Q: The target is a bacterial YprB ribonuclease H-like domain-containing protein.

Target sequence: MAGKKTKEVIFDVETQKWFDEIDSENHADLGVSIVSVYSRQLDGDFTESQGQMQSFWEDEITQMWPLFQEADRVIGFNSIGFDVPVLIPYAAFPLTKLPHFDIMAKVKEVLGHRLSLDAIAKETLKRQKTETGAMGVELWKRGDKESLARLQRYCEADVAITRDIYDIGLKEKQLKYKDKWNSLRTFEVDFSYPAPDPVSQAGLF

Starting nanobody, numbered sequentially along the chain: QVQLQESGGGLVQAGGSLRLSCAASGSSVSLYAITWYRQAPGKQREWVATMSPSGTTQYASSVEGRFTLSRDNAKNTVYLQMNSLKPEDTAVYYCNLFRKRKFYWGQGTQVTVSS

Co-folded model of the target and the binder:
């Protein structure tokens, strides 16, 4: 029989509002415009199967949760600090207890400071982001067909960048960026899955 | 107003079957995703199954192959057919619907599976 494959989701959230437009500091008040989700399976040699990009507008969000609840990792960039808090009102289950993997948190563990997704993508992938979060809110507010199509493409592009950075960290165990002196830096990361908990294995018998 | 009512719970022996119903009023079950959750005493609420507006279904791995969703639009009702029941399926079962940033829940129906 084929071995069990690891299920992963990589996601990004765009919001309807930004913090200067709400009377609180509560992420839950920002509102979701769109979530893009890349779902896949990986085997033991990191061969992907069933890779699929899907996007879910605010009224469709509950249809994405099955992908998240069956995943072995829920991968994002600053997702613990931003995307998850924004999504709390849309989840009828304990969203924070999913197996979140936040690339920004891993970078901070190694470097002692944060990096933007774009800073990592430029040197690790030789790609650049073309849009900002403020632009995502602007596109949502325009609301015409072309603006919403552009918003979806932007959100899906960020998911693809996040996935590709995650894959390099997983397979090559290092990422790259330019520091404040414009010098190229390479640093090691460990994106491997943790070993099974010995207590849980013993609890099987 | 959107209202959901679960029914069909009860006491059943392991290996038995039950069919739960989620009857809706104030909204059509074909316009929004309908999701079943369950909660056992002392445990967190667990996702069970989801039916999309288009009628596609997804199941938690713990119930896949044993539980089946169906929908009757004329009765505005979603059914959860539960076969090969196990004691670990014992829980209060809830259906919900998400519309315009608000969850609508039924009151729940108790399923108890004896060994």
């Amino acid at each position: 029989m084929a071995g069990k494959k690891t299920k992963e989701v990589i996601f990004d959230v765009e919001t309807q509002k930004w913090f200067d437009e709400i009377d609180s500091e509560n992420h839950a008040d920002l509102g979701v415009s769109i979530v893009s989700v890349y779902s896949r399976q990986l085997d033991g040699d990191f061969t992907e199967s069933q890779g699929q990009m899907q996007s879910f507008w605010e009224d469709e969000i509950t249809q994405m949760w099955p992908l998240f609840q069956e995943a072995d990792r829920v991968i994002g960039f600053n997702s613990i600090g931003f995307d998850v808090p924004v999504l709390i009102p849309y989840a009828a289950f304990p969203l924070t207890k999913l197996p979140h993997f936040d690339i920004m948190a891993k970078v901070k563990e190694v470097l002692g400071h944060r990096l933007s997704l774009d800073a990592i993508a430029k040197e690790t992938l030789k790609r650049q982001k073309t849009e900002t979060g403020a632009m995502g809110v602007e596109l949502w507010k325009r609301g015409d067909k072309e603006s919403l199509a552009r918003l979806q493409r932007y959100c899906e592009a960020d998911v693809a960048i996040t996935r590709d950075i995650y894959d390099i960290g997983l397979k090559e165990k290092q990422l790259k960026y330019k520091d404040k002196w414009n010098s190229l830096r390479t640093f090691e990361v460990d994106f491997s899955y943790p070993a099974p908990d010995p207590v849980s294995q013993a609890g099987l018998f | 107003q959107v209202q959901l009512q679960e029914s069909g719970g009860g006491l059943v022996q392991a290996g038995g079957s039950l069919r739960l119903s989620c009857a809706a009023s104030g909204s059509s079950v074909s316009l929004y995703a309908i999701t079943w959750y369950r909660q056992a005493p002392g445990k967190q609420r667990e996702w069970v199954a989801t039916m999309s507006p288009s009628g596609t279904t997804q199941y938690a791995s713990s119930v896949e192959g044993r539980f089946t969703l169906s929908r009757d639009n004329a009765k505005n009702t979603v059914y959860l057919q539960m076969n090969s029941l196990k004691p670990e399926d014992t829980a209060v079962y809830y259906c919900n619907l998400f519309r315009k940033r608000k969850f609508y829940w039924g009151q729940g129906t108790q399923v108890t599976v004896s060994s």

All structures and binding effects here are computed predictions, not measurements.

What happens with A to S at position 33 and F to W at position 103 of the nanobody?

A: A33 rests against target Q63, and F103, in CDR3, against target T62, Y90, A91 and A92. The mutant ranks lower, so the starting design remains the template. S33 only grazes target T62 and Q63, while W103 keeps the old contacts and adds a hydrogen bond to the target's P89 backbone. Either mutation could be responsible.

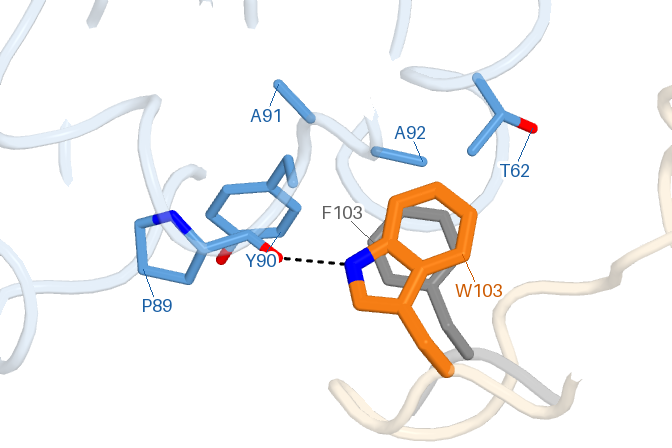
F to W at position 103 beside target T62, P89, Y90, A91 and A92, with the old side chain gray, the new one orange and the target blue. The close-ups each come from a single predicted structure, whose polar contacts are dashed; some don't hold up in repeat predictions, and the text doesn't count them.

Q: What about R to Y at position 101?

A: R101, in CDR3, hydrogen-bonds to target Q16 and lies against target E58, forming a salt bridge. Predicted binding is much weaker, and no reliable pose emerges. Losing the positive charge opposite that glutamate is a likely cause.

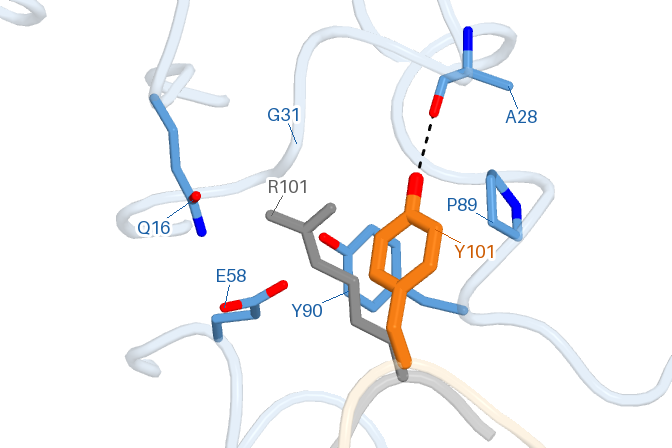
R to Y at position 101, with target Q16, E58 and Y90.

Q: And F to Y at position 103?

A: F103 covers target T62 and Y90 through A92. This mutant ranks far lower and cannot be placed with confidence. The added hydroxyl may be hard to accommodate on this largely nonpolar patch.

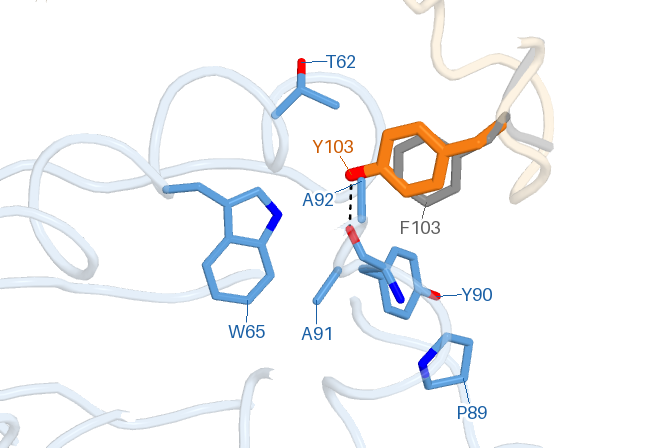
F to Y at position 103, with target T62, W65, Y90 and A92.

Q: How does Q to K at position 58 fare?

A: The binder's Q58, in CDR2, touches target P66. The mutation is predicted to destabilize the complex. K58 instead meets target Q63 and hydrogen-bonds to target Q54, while binder R45 loses its bond to the target's A92 backbone, and binder W47 and R101 lose packing against target Q69 and E58, respectively. The long, charged side chain may shift the whole binder.

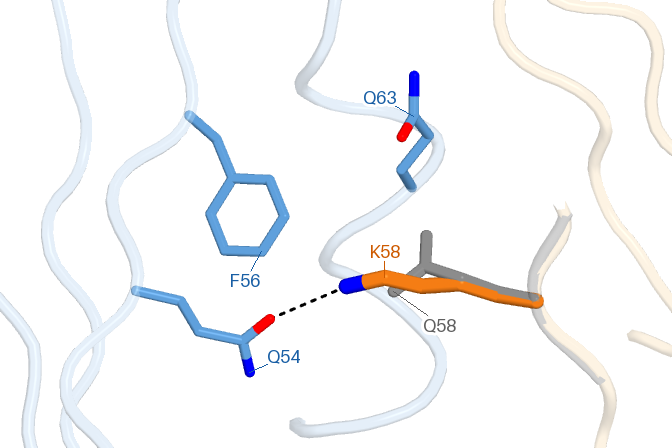
Q to K at position 58, the old binder overlaid on the new pose, with target Q54, F56 and Q63.

Q: What does F to L at position 103 do?

A: It removes the ring lying on target T62 and Y90 through A92. Predicted binding is far weaker, with no dependable pose. Leucine is also hydrophobic, so the ring's flat shape probably matters.

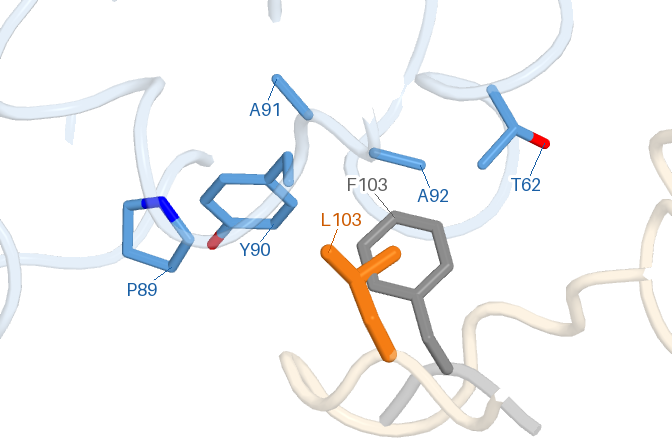
F to L at position 103, with target T62 and P89 through A92.

Q: And Y to A at position 59?

A: Y59, in CDR2, has no consistent contact with the target. The mutant ranks about the same and is not kept. Alanine makes no steady contact either, which may explain the indifference.

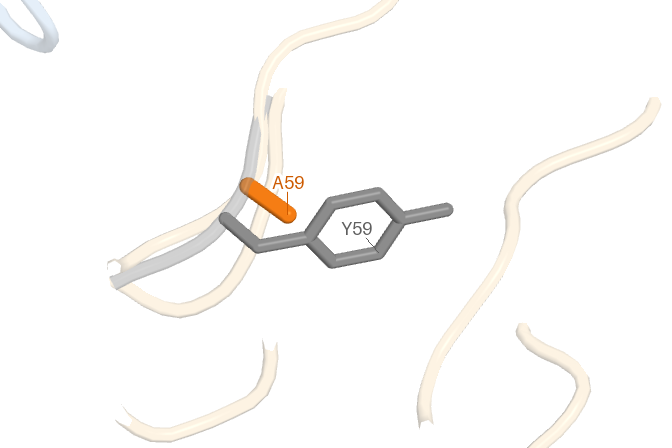
Y to A at position 59, with no target residue near enough to draw.

Q: What about F to T at position 98 with F to V at position 103?

A: Both CDR3 rings touch target T62 and Y90, and F103 also reaches target A91 and A92. The pair is predicted to destabilize the complex greatly, leaving the pose uncertain. Small, branched side chains probably cannot cover this surface, though their effects cannot be separated here.

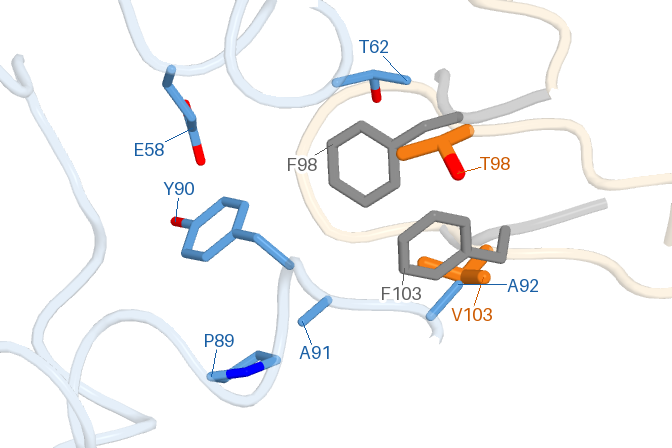
F to T at position 98 and F to V at position 103, with target T62, Y90, A91 and A92.

Q: And P to R at position 53 with R to G at position 101?

A: P53, in CDR2, only brushes target Q63, whereas R101 bonds to target Q16 and E58. The mutant ranks far lower and has no trustworthy pose. Loss of the salt bridge is again plausible, but the new arginine may contribute.

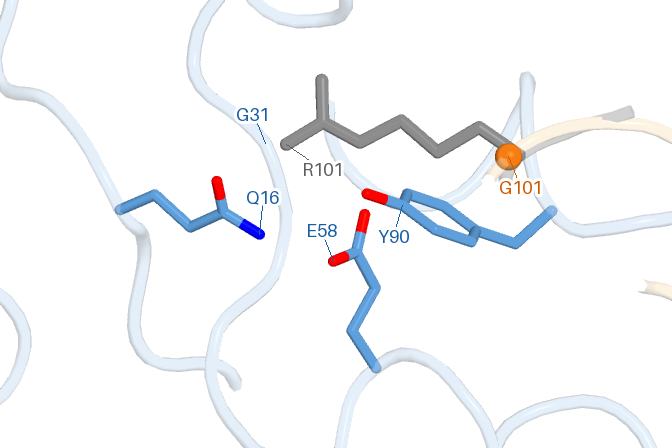
R to G at position 101, with target Q16, G31, E58 and Y90.

Q: What about P to L at position 53 with Q to H at position 58?

A: Binder P53 skims target Q63, and binder Q58 leans on target P66. This mutant ranks higher and becomes the template. L53 packs against target Q63 and hydrogen-bonds to it through its own backbone. H58 stays on target P66, joined by binder T50. Unlike proline, leucine has a backbone NH to donate, which may help, but neither mutation can be credited alone.

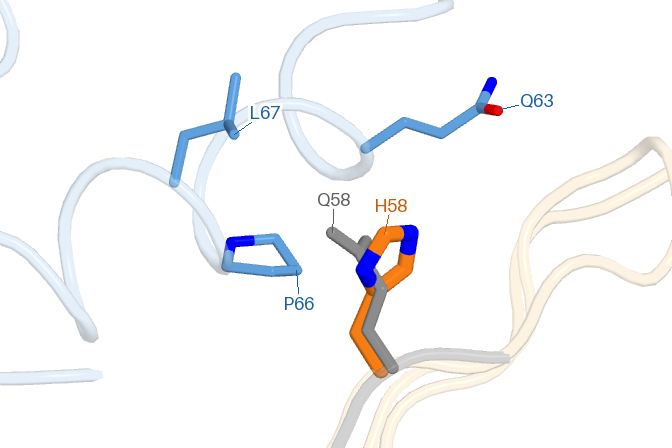
Q to H at position 58, with target Q63, P66 and L67.

Q: How does S to M at position 52 fare?

A: S52, in CDR2, contacts target Q63. Predicted binding is stronger, and M52 joins the template. It also lies against Q63, while binder H58 gains a hydrogen bond to target E70 and binder A33 loses its Q63 contact. The longer, flexible methionine may cover the glutamine better.

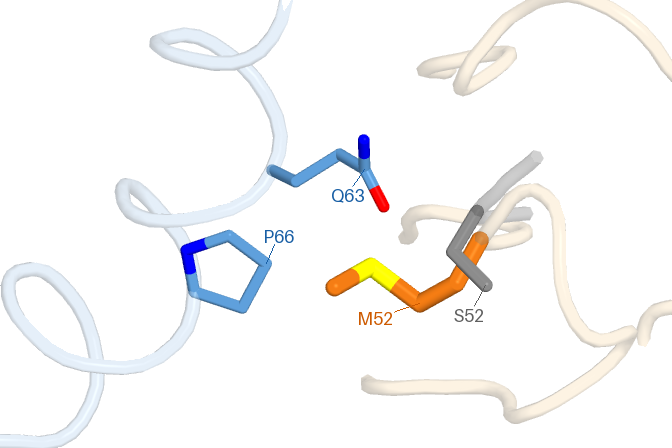
S to M at position 52, with target Q63 and P66.

Q: And F to L at position 98?

A: F98 sits against target T62 and Y90. The mutant ranks far lower. L98 still touches both, and binder R101 gains packing and a hydrogen bond with target Y90. However, binder F103 loses target T62, and binder H58 loses its bond to target E70. The ring may be needed both to fill the site and to position F103.

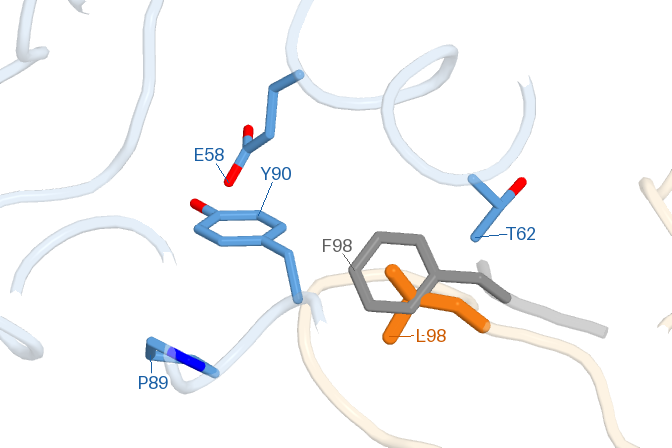
F to L at position 98, with target E58, T62, P89 and Y90.

Q: What does F to H at position 103 do?

A: F103 spans target T62 and Y90 through A92. With histidine, predicted binding is weaker. H103 hydrogen-bonds to the target's P89 backbone and retains Y90 through A92, but loses T62. A smaller, polar ring seems to replace phenylalanine only partly, despite the extra bond.

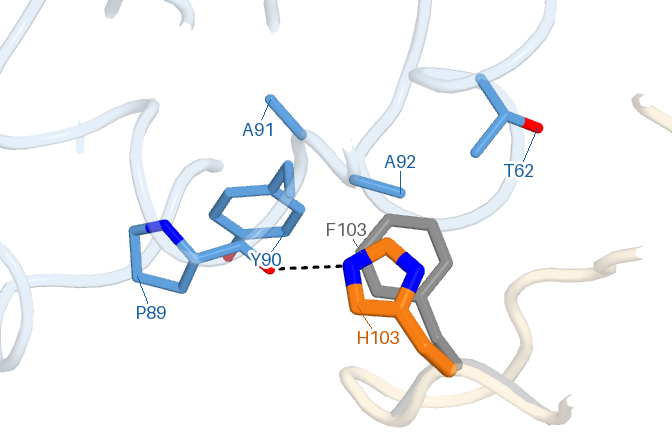
F to H at position 103, with target T62 and P89 through A92.

Q: What about Y to F at position 59?

A: In this template, Y59 just grazes target E70. Predicted binding is essentially unchanged, and the template keeps tyrosine. F59 makes the same faint contact, suggesting that the hydroxyl contributes little.

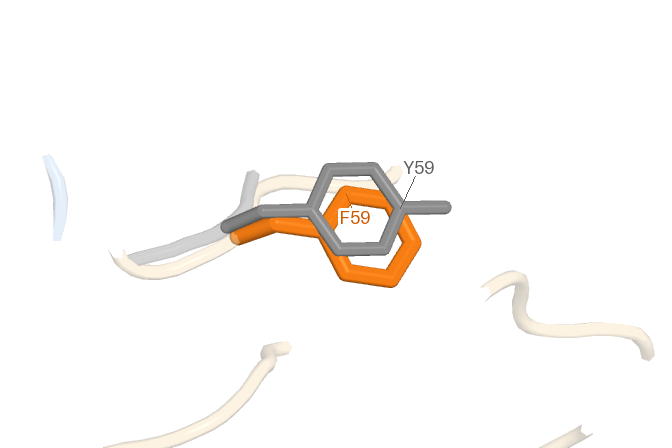
Y to F at position 59, with no target residue near enough to draw.

Q: And K to N at position 100?

A: K100, in CDR3, has only marginal contact with target D59. The mutant ranks about level with the template and is not carried forward. N100 has no steady target partner, so the lysine's nearness to an acidic residue apparently counts for little.

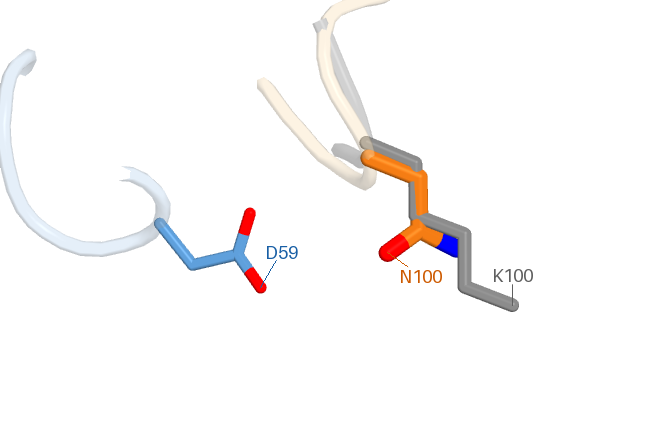
K to N at position 100, with target D59.

Q: How does H to V at position 58 fare?

A: Binder H58 rests on target P66 and hydrogen-bonds to target E70. Valine is predicted to stabilize the complex and enters the template. It keeps P66 but gives up the hydrogen bond. Binder A33 and the L53 backbone engage target Q63 again, and binder R101 packs against target Y90. Meanwhile, binder Q44 and T50 lose target P94 and P66, respectively. A compact, nonpolar side chain may suit the proline ring and let CDR2 settle better.

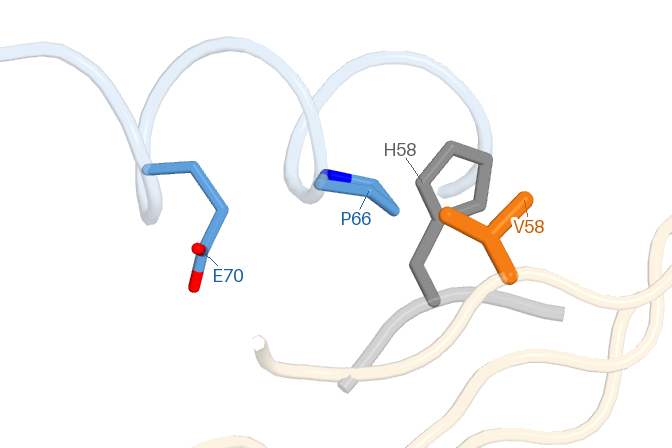
H to V at position 58, with target P66 and E70.

Q: What about M to S at position 52?

A: M52 lies along target Q63. Restoring serine makes predicted binding much weaker. S52 hardly reaches Q63, and binder L53 loses its backbone bond to it. This suggests that methionine both supplies packing and holds its neighbor in place.

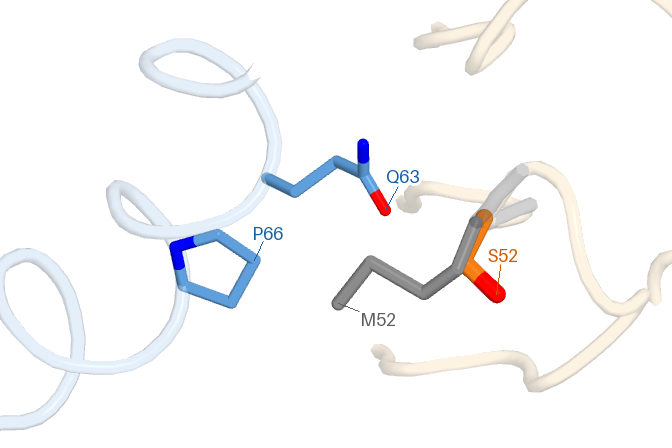
M to S at position 52, with target Q63 and P66.

Q: And F to V at position 98?

A: F98 presses on target T62 and Y90. The mutant ranks far lower, without a reliable pose. As with leucine, a smaller aliphatic side chain probably cannot stand in for the ring.

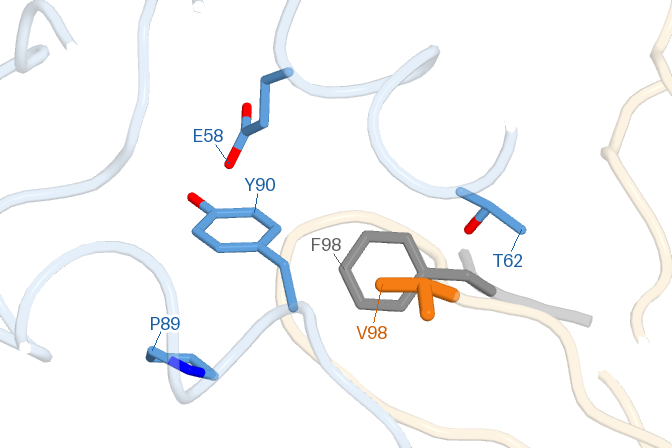
F to V at position 98, with target E58, T62, P89 and Y90.

Q: Which design ranks highest overall?

A: The current template, which ranks far higher than the start and has a confidently predicted interface. It carries S to M at position 52, P to L at position 53 and Q to V at position 58.

Its sequence is: QVQLQESGGGLVQAGGSLRLSCAASGSSVSLYAITWYRQAPGKQREWVATMMLSGTTVYASSVEGRFTLSRDNAKNTVYLQMNSLKPEDTAVYYCNLFRKRKFYWGQGTQVTVSS

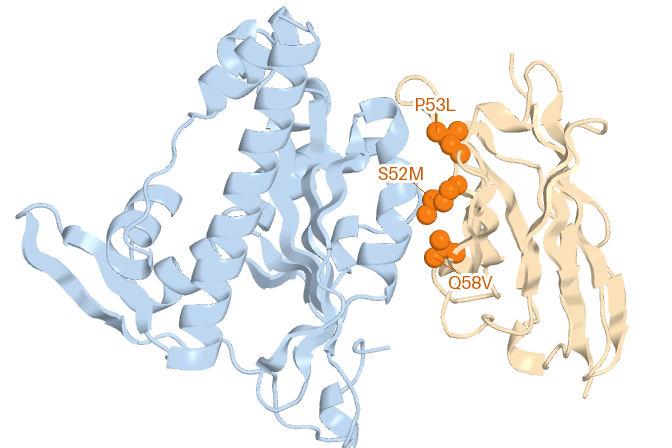
The whole final complex, with the target pale blue, the binder pale orange and side chains that differ from the start as orange spheres.

Q: What does this target want from a binder?

A: In CDR3, the predictions favor phenylalanines at 98 and 103, covering target T62 and Y90 through A92, and arginine at 101, pairing with target E58 and Q16. In CDR2, they favor nonpolar side chains: methionine at 52 against target Q63 and compact valine at 58 on target P66. Leucine at 53 also engages Q63, though its benefit is never isolated.

The framework completes the modelled interface, untested by mutation. Binder Y37, R45 and W105 meet target A92, binder W47 covers target P66, Q69 and E70, binder S61 hydrogen-bonds to target E70, and binder Q44 touches target K97.

The predictions argue against replacing either phenylalanine or R101, shrinking binder position 52 to serine, or putting lysine at 58, while the mutations at 59 and 100 make little difference. They tend to favor well-fitted packing over an extra hydrogen bond.